Engineer: The target is the ParB N-terminal domain-containing protein from Rhodospirillales.
Target sequence: MKTIDIAIEEIYVPVKSKKNADDARVEAAAEGYIETGKIIPVRVRHDGKRYVLVNGVNRLAALKALGEETITAFLVRAVQH
Starting nanobody, numbered sequentially: QVQLVESGGGLVQTGDSLRLSCAASGRTFSDYNMGWFRQAPGKERELVAAIISSGLIAYYADFAKGRFTISRDNAKNMLYLRMSSLKPEDTAVYYCAASNRGRFRIGPEYFDYWGQGTQVTVSS

Structure prediction before any mutation:
């Protein structure tokens, strides 16, 4: 259960993940973060050049919109879900 | 620095709608996160709603959800609060507030600039 803090600008969001984005879920994630200061870590992998988002597009979009510079993530292998 | 002036308060009846406005002085309005707070006599100042500098995210206190809408017009340096289905318990002085801290936070301690307030009175 290791987490790392990653600069949001260093995370690539694949096209398939962008298609799963949902404004209502982004707003809900933002609200939860505003109230608690906590957010479930997103999942990323590293492809040798950059971090690639595996899971958590709505949470990432929420923190980006709220002006956060970093996000907490699990660094996973490509075959994990 | 930003100066804030609220307007649009007044005496209304239960069930009425009212729109509050807040005019901001300064060319940096678009950098500020904005909020509406209220304070009734003998009570602590409480958040009504807040909106991020870009306008993309808004947060509402539970009592305001479904009845109040916060919005901003960065081109005109204006913040708005549309209040509908007003109740006597909404009677308070309403304050416009601004924060230039970058990160969006909703506690009153995060807002550095405050207007003088506008009275809203809702009669039975």
């Amino acid at each position: 259960m290791k987490t790392i803090d990653i600069a949001i600008e260093e995370i690539y969001v694949p096209v398939k993940s962008k298609k799963n984005a949902d404004d209502a879920r982004v707003e809900a994630a933002a609200e939860g973060y505003i109230e608690t200061g906590k957010i479930i870590p997103v999942r990323v992998r590293h492809d040798g050049k950059r971090y690639v988002l595996v899971n958590g597009v709505n949470r990432l979009a929420a923190l980006k919109a709220l002006g956060e510079e970093t996000i907490t993530a699990f660094l996973v292998r490509a075959v994990q879900h | 620095q930003v100066q804030l002036v609220e307007s649009g308060g007044g005496l209304v009846q239960t069930g009425d709608s009212l729109r509050l406005s807040c005019a901001a002085s300064g060319r940096t309005f678009s950098d500020y996160n904005m909020g509406w707070f209220r304070q009734a006599p003998g009570k602590e100042r409480e958040l009504v709603a807040a909106i991020i500098s870009s306008g993309l995210i808004a947060y509402y206190a539970d009592f305001a959800k479904g009845r109040f809408t916060i919005s901003r017009d960065n081109a005109k340096n204006m913040l708005y609060l549309r209040m509908s289905s007003l109740k006597p318990e909404d009677t308070a002085v309403y304050y416009c507030a601004a924060s230039n801290r970058g990160r969006f936070r909703i506690g009153p301690e995060y807002f550095d600039y405050w207007g003088q307030g506008t009275q809203v009175t809702v009669s039975s």
The structures and binding outcomes discussed here are all computer estimates drawn from modelled interfaces; none has been measured. The first edit is L56R, in CDR2. What happens?

Analyst: L56R is predicted to bind better than the starting design, so it becomes the parent. L56 has no steady contact with the target, whereas R56 forms a salt bridge with the target's D23. The likely reason is charge: a positive side chain now meets an acidic residue.

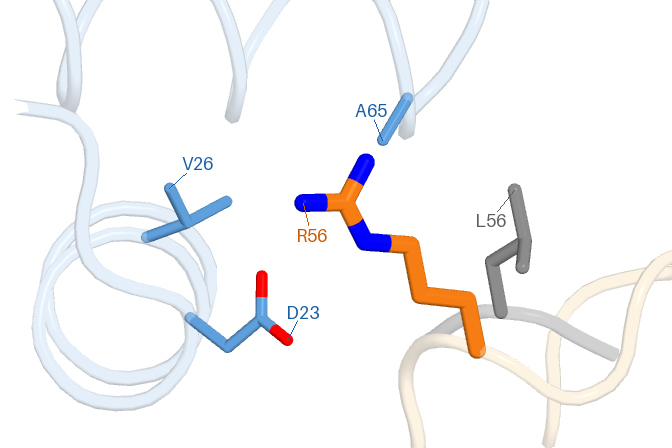
Close-up of L56R, with the old side chain gray, the new one orange and target residues D23, V26 and A65 blue. Here and below, any dashes link polar atoms that lie close in one sampled model; the description keeps to bonds found in a majority of the models.

Engineer: Next is a triple mutant of that parent: I57V in CDR2, with G102T and R103T in CDR3. How does it compare?

Analyst: This mutant is predicted to bind much worse, and the parent stays. In the parent, I57 packs against the target's A30 and L66, G102 lightly touches L66 and G67, and R103 has a salt bridge with E68. The mutant has no reliable modelled pose, so its new contacts can't be read. T103 carries no charge to pair with E68, which may hurt, but the three edits can't be separated.

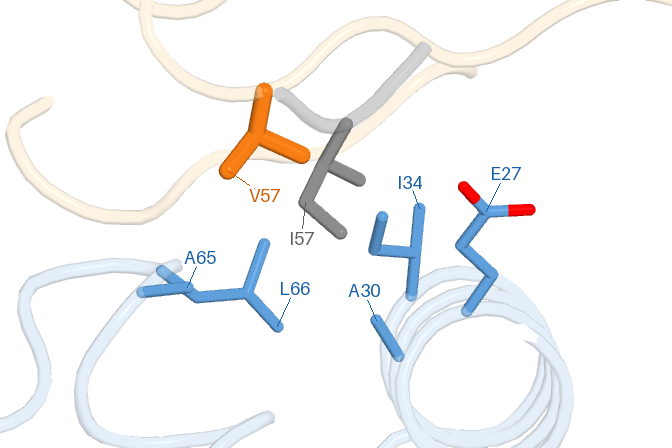
Close-up of I57V, with target residues E27, A30, I34, A65 and L66.

Engineer: And R103Q alone, in CDR3?

Analyst: R103Q is predicted to bind about as well as the parent, which is kept. The salt bridge from R103 to the target's E68 gives way to an H-bond from Q103, which also packs against E68. A polar, uncharged side chain seems able to stand in for the arginine here.

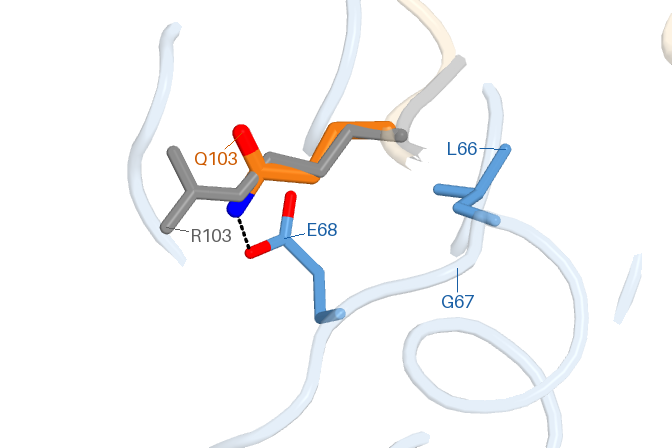
Close-up of R103Q, with target residues L66, G67 and E68.

Engineer: Now three conservative edits together: I52V and R56K in CDR2, and F104Y in CDR3.

Analyst: Together they are predicted to bind much worse, so the parent is unchanged. I52 packs on the target's L66, while V52 only grazes A65 and L66. R56 holds a salt bridge with D23, but K56 makes just a light contact with E27. Y104 keeps F104's packing on I34 and L66 and its backbone-to-backbone H-bond with L66. Elsewhere, I57 gains packing on A65, and K65 loses a salt bridge with E35. The weaker charge pairing may matter, though no single edit can be blamed.

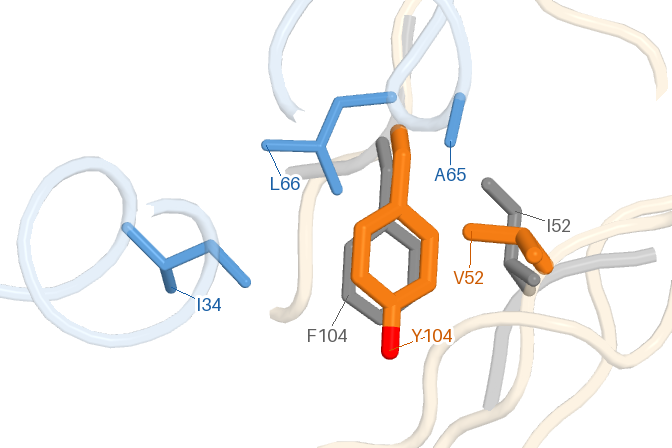
Close-up of I52V and F104Y, with target residues I34, A65 and L66.

Engineer: What about I52L and R56E in CDR2, combined with F104M in CDR3?

Analyst: The prediction is much worse binding, and the parent remains in place. It relies on I52 against L66, R56 paired with D23, and F104 packed on I34 and L66 with its backbone H-bond to L66. No dependable pose emerges for the mutant. R56E puts a negative charge near the target's acidic D23, a plausible source of repulsion, but the other two edits could contribute too.

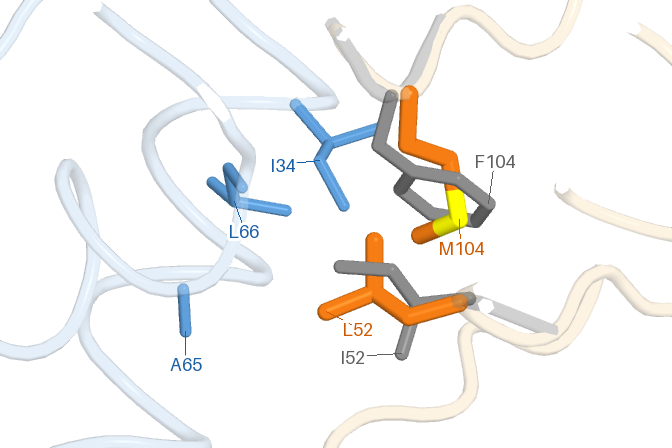
Close-up of I52L and F104M, with target residues I34, A65 and L66.

Engineer: Try I52T by itself, in CDR2.

Analyst: I52T is predicted to bind much better and becomes the new parent. Its own contact actually shrinks: I52 packs on L66, while T52 only brushes A65 and L66. Elsewhere, R56 adds a salt bridge with the target's E27, and I57 adds packing on A65. Those gains may help, but the contacts don't fully explain so large an improvement.

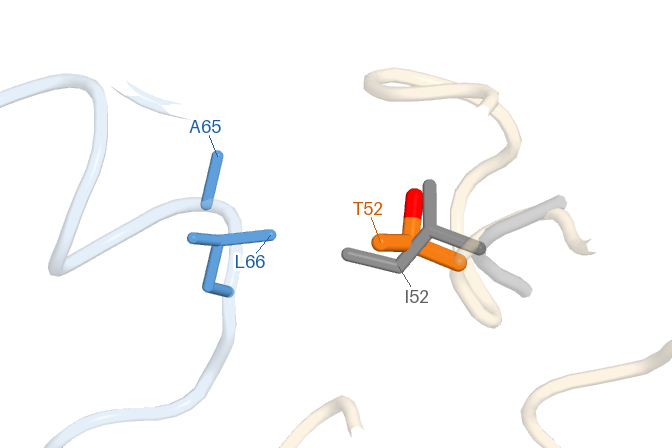
Close-up of I52T, with target residues A65 and L66.

Engineer: From this parent, take T52I and R56S in CDR2, plus I106T in CDR3.

Analyst: That mutant is predicted to bind much worse, so the parent carries on. I52 packs on A65, where T52 made only slight contact. R56 pairs with D23 and E27 and packs on A65; S56 merely touches E27. I106 packs on I34, but T106 has only a faint contact there, and I57 loses its packing on E27. Losing the positive charge at 56 is one likely cost, but the edits came as a set.

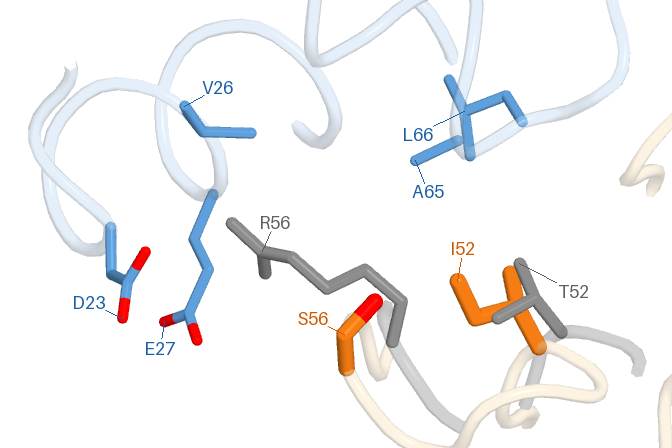
Close-up of T52I and R56S, with target residues D23, V26, E27, A65 and L66.

Engineer: How about R56I and I57V in CDR2, with R103Y in CDR3?

Analyst: Binding is predicted to be much worse, and the parent stands. I56 keeps the packing on A65 but not R56's salt bridges with D23 and E27. V57 still packs on A30 and L66, yet loses I57's contacts with E27 and A65. Y103 lightly touches L66, G67 and E68, replacing R103's packing and salt bridge with E68. The mutant gives up two positive charges facing acidic residues, which probably contributes.

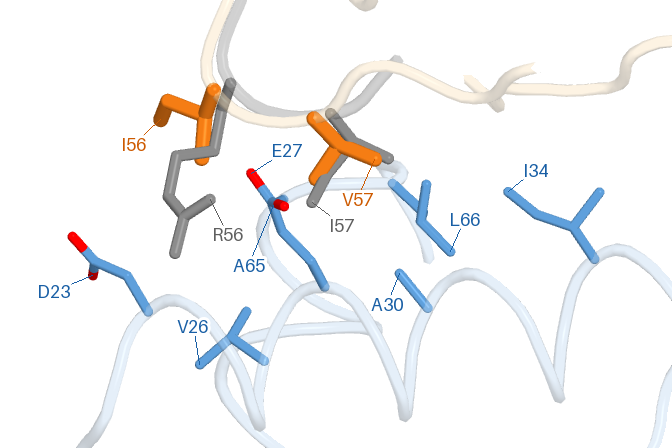
Close-up of R56I and I57V, with target residues D23, V26, E27, A30, I34, A65 and L66.

Engineer: Three CDR3 edits next: G102A, R103Y and R105Y.

Analyst: The trio is predicted to bind much worse; the parent is retained. There, G102 lightly touches L66 and G67, while R103 and R105 each form a salt bridge with the target's E68. The mutant's placement is too uncertain to interpret. Replacing both arginines with uncharged tyrosines removes the charge pairing with E68, a reasonable suspect, though not an isolated one.

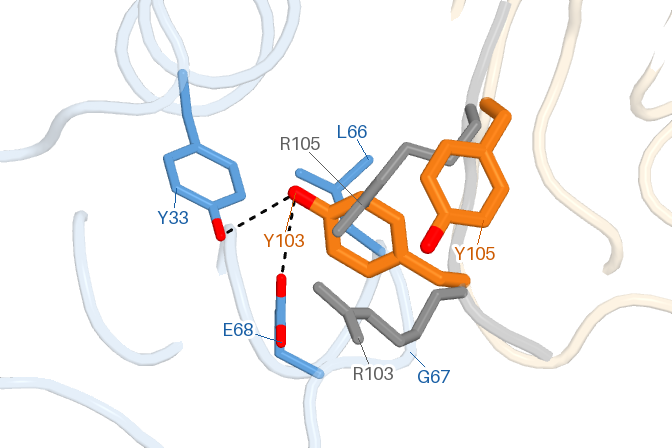
Close-up of R103Y and R105Y, with target residues Y33, L66, G67 and E68.

Engineer: A58T, a single CDR2 edit?

Analyst: A58T is predicted to bind about as well as the parent, which doesn't change. Neither A58 nor T58 has a steady contact with the target, which fits the flat result. R56 does lose its salt bridge with E27 in this model, so that contact alone doesn't seem to decide the outcome.

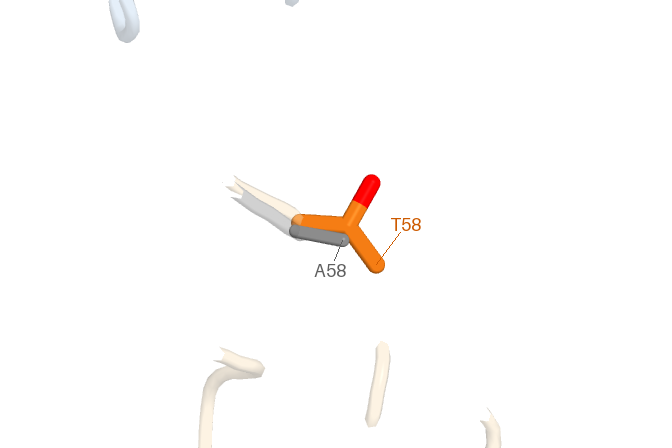
Close-up of A58T, with no target residue close enough to be drawn.

Engineer: Now N100T, G102K and R103Q together, all in CDR3.

Analyst: This mutant is predicted to bind better, and it becomes the parent. Position 100 has no steady target contact before or after. G102 only skims L66 and G67, while K102 packs on G67. Q103 keeps R103's packing on E68 but not its salt bridge. K102 brings a positive charge close to the acidic E68 and E69, which may help; the gain still belongs to the set.

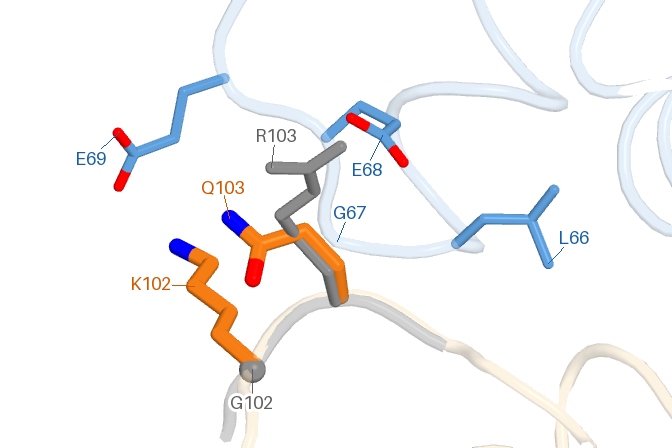
Close-up of G102K and R103Q, with target residues L66, G67, E68 and E69.

Engineer: And I106V in CDR3?

Analyst: I106V is predicted to bind about equally well, so the parent is kept. I106 and V106 both pack on the target's I34. Both are nonpolar, and the slightly smaller side chain appears sufficient.

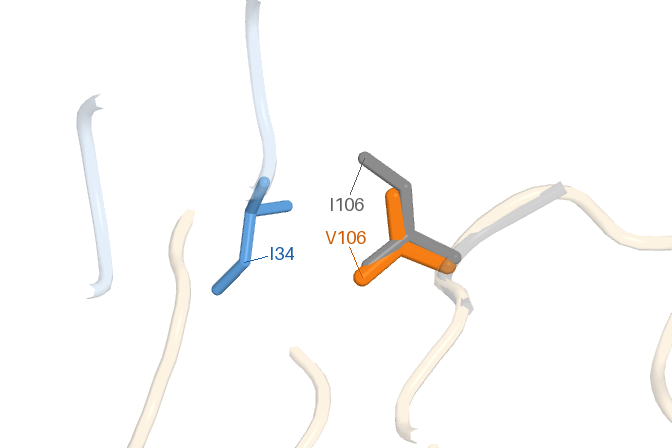
Close-up of I106V, with target residue I34.

Engineer: Next, I57P and Y59A in CDR2, with Q103G in CDR3.

Analyst: The combination is predicted to bind much worse, leaving the parent as it was. I57 packs on E27, A30, A65 and L66; Y59 packs on E31, I34 and E35 and has an H-bond to E35; Q103 packs on E68. The mutant lacks a trustworthy pose. Y59A removes a large aromatic side chain that can also H-bond, a probable loss, but its share is unknown.

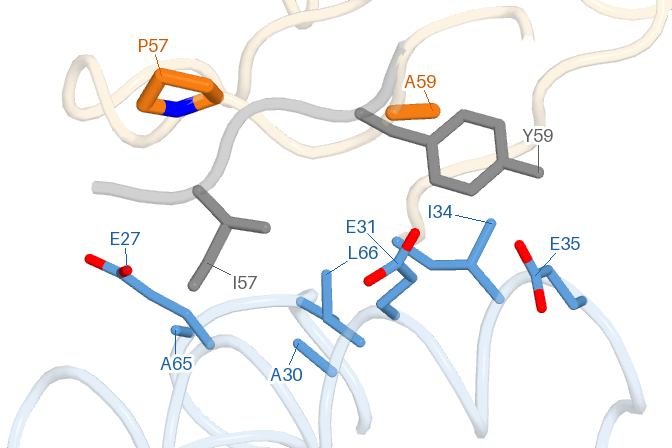
Close-up of I57P and Y59A laid onto the earlier design's pose, with target residues E27, A30, E31, I34, E35, A65 and L66.

Engineer: What of R56K and I57M in CDR2, along with I106W in CDR3?

Analyst: It is predicted to bind much worse, and the parent holds. R56 loses its salt bridges with D23 and E27, as K56 has no steady contact. M57 packs on A30 and L66 only, without I57's contacts with E27 and A65. W106 still packs on I34. The whole pose shifts, costing Y59 its packing on E31 and K65 its salt bridge with E31. The bulk of W106 might contribute to that shift, but this can't be isolated.

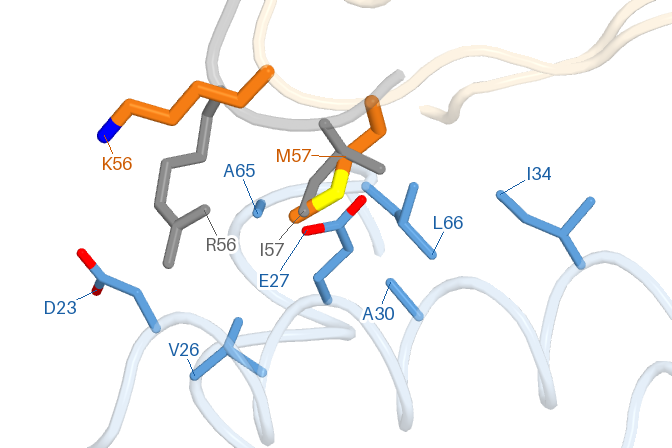
Close-up of R56K and I57M, with target residues D23, V26, E27, A30, I34, A65 and L66.

Engineer: R56S in CDR2, then, with Q103S and R105Y in CDR3?

Analyst: Much worse binding is predicted, so the parent persists. S56 lightly touches A65 in place of R56's salt bridges with D23 and E27. S103 makes slight contact with L66, G67 and E68, where Q103 packs on E68. Y105 has no steady contact, so R105's salt bridge with E68 disappears. K102 gains one with E69, evidently not enough to compensate for the lost charges.

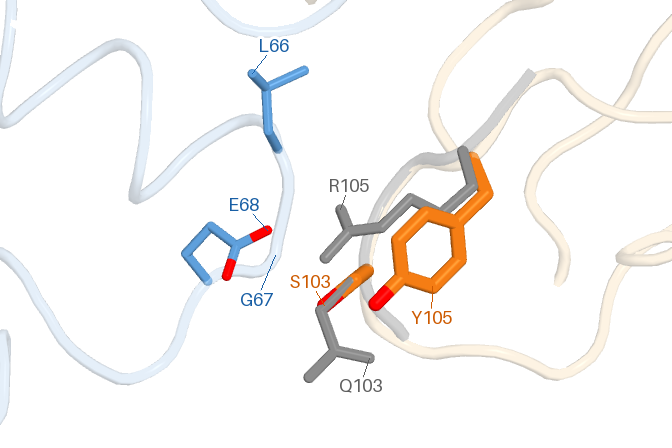
Close-up of Q103S and R105Y, with target residues L66, G67 and E68.

Engineer: And T52F alone, in CDR2?

Analyst: T52F is predicted to bind much worse, and the parent is not replaced. T52 only brushes A65 and L66, and no credible pose is available for F52. The aromatic ring is far larger than threonine, so crowding is a likely explanation.

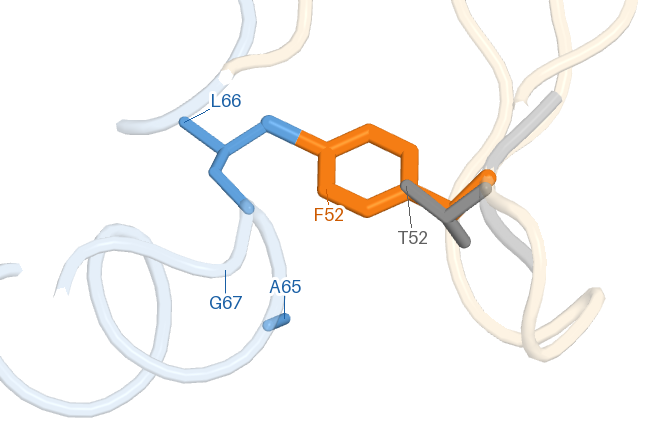
Close-up of T52F, with target residues A65, L66 and G67.

Engineer: Which design is best overall, and what does this target want from a binder?

Analyst: The best is the parent carrying L56R, I52T, N100T, G102K and R103Q, predicted to bind much better than the starting design.
Final nanobody sequence: QVQLVESGGGLVQTGDSLRLSCAASGRTFSDYNMGWFRQAPGKERELVAAITSSGRIAYYADFAKGRFTISRDNAKNMLYLRMSSLKPEDTAVYYCAASTRKQFRIGPEYFDYWGQGTQVTVSS

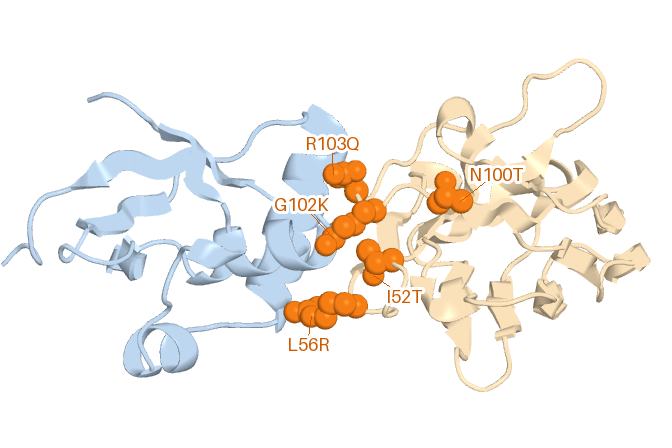
The whole final complex, with the target pale blue, the binder pale orange and the side chains that differ from the start as orange spheres.

Analyst: The predictions favor positive charge facing the target's acidic residues. R56, opposite D23 and E27, has the clearest support, since L56R helped alone; every mutant that replaced R56, even with lysine, fared much worse, though always alongside other edits. R105 by E68 and K65 by E31 fit the same pattern, with less direct evidence.

Position 52 favors small, polar threonine: I52T helped alone and T52F hurt alone. I57 and F104 supply nonpolar packing around A30, I34, A65 and L66, and Y59 adds aromatic packing and an H-bond to E35. Changes at these three were tested only in losing groups, so keeping them is the cautious choice. Position 106 needs a modest nonpolar side chain against I34; isoleucine and valine perform alike.

Position 103 accepts arginine or glutamine beside E68, while threonine, tyrosine, glycine and serine appeared only in mutants that did much worse. K102 looks favorable near G67, E68 and E69, but was never tested alone. Best avoided are a bulky ring at 52, a negative charge at 56, and the loss of several charged or packing contacts at once.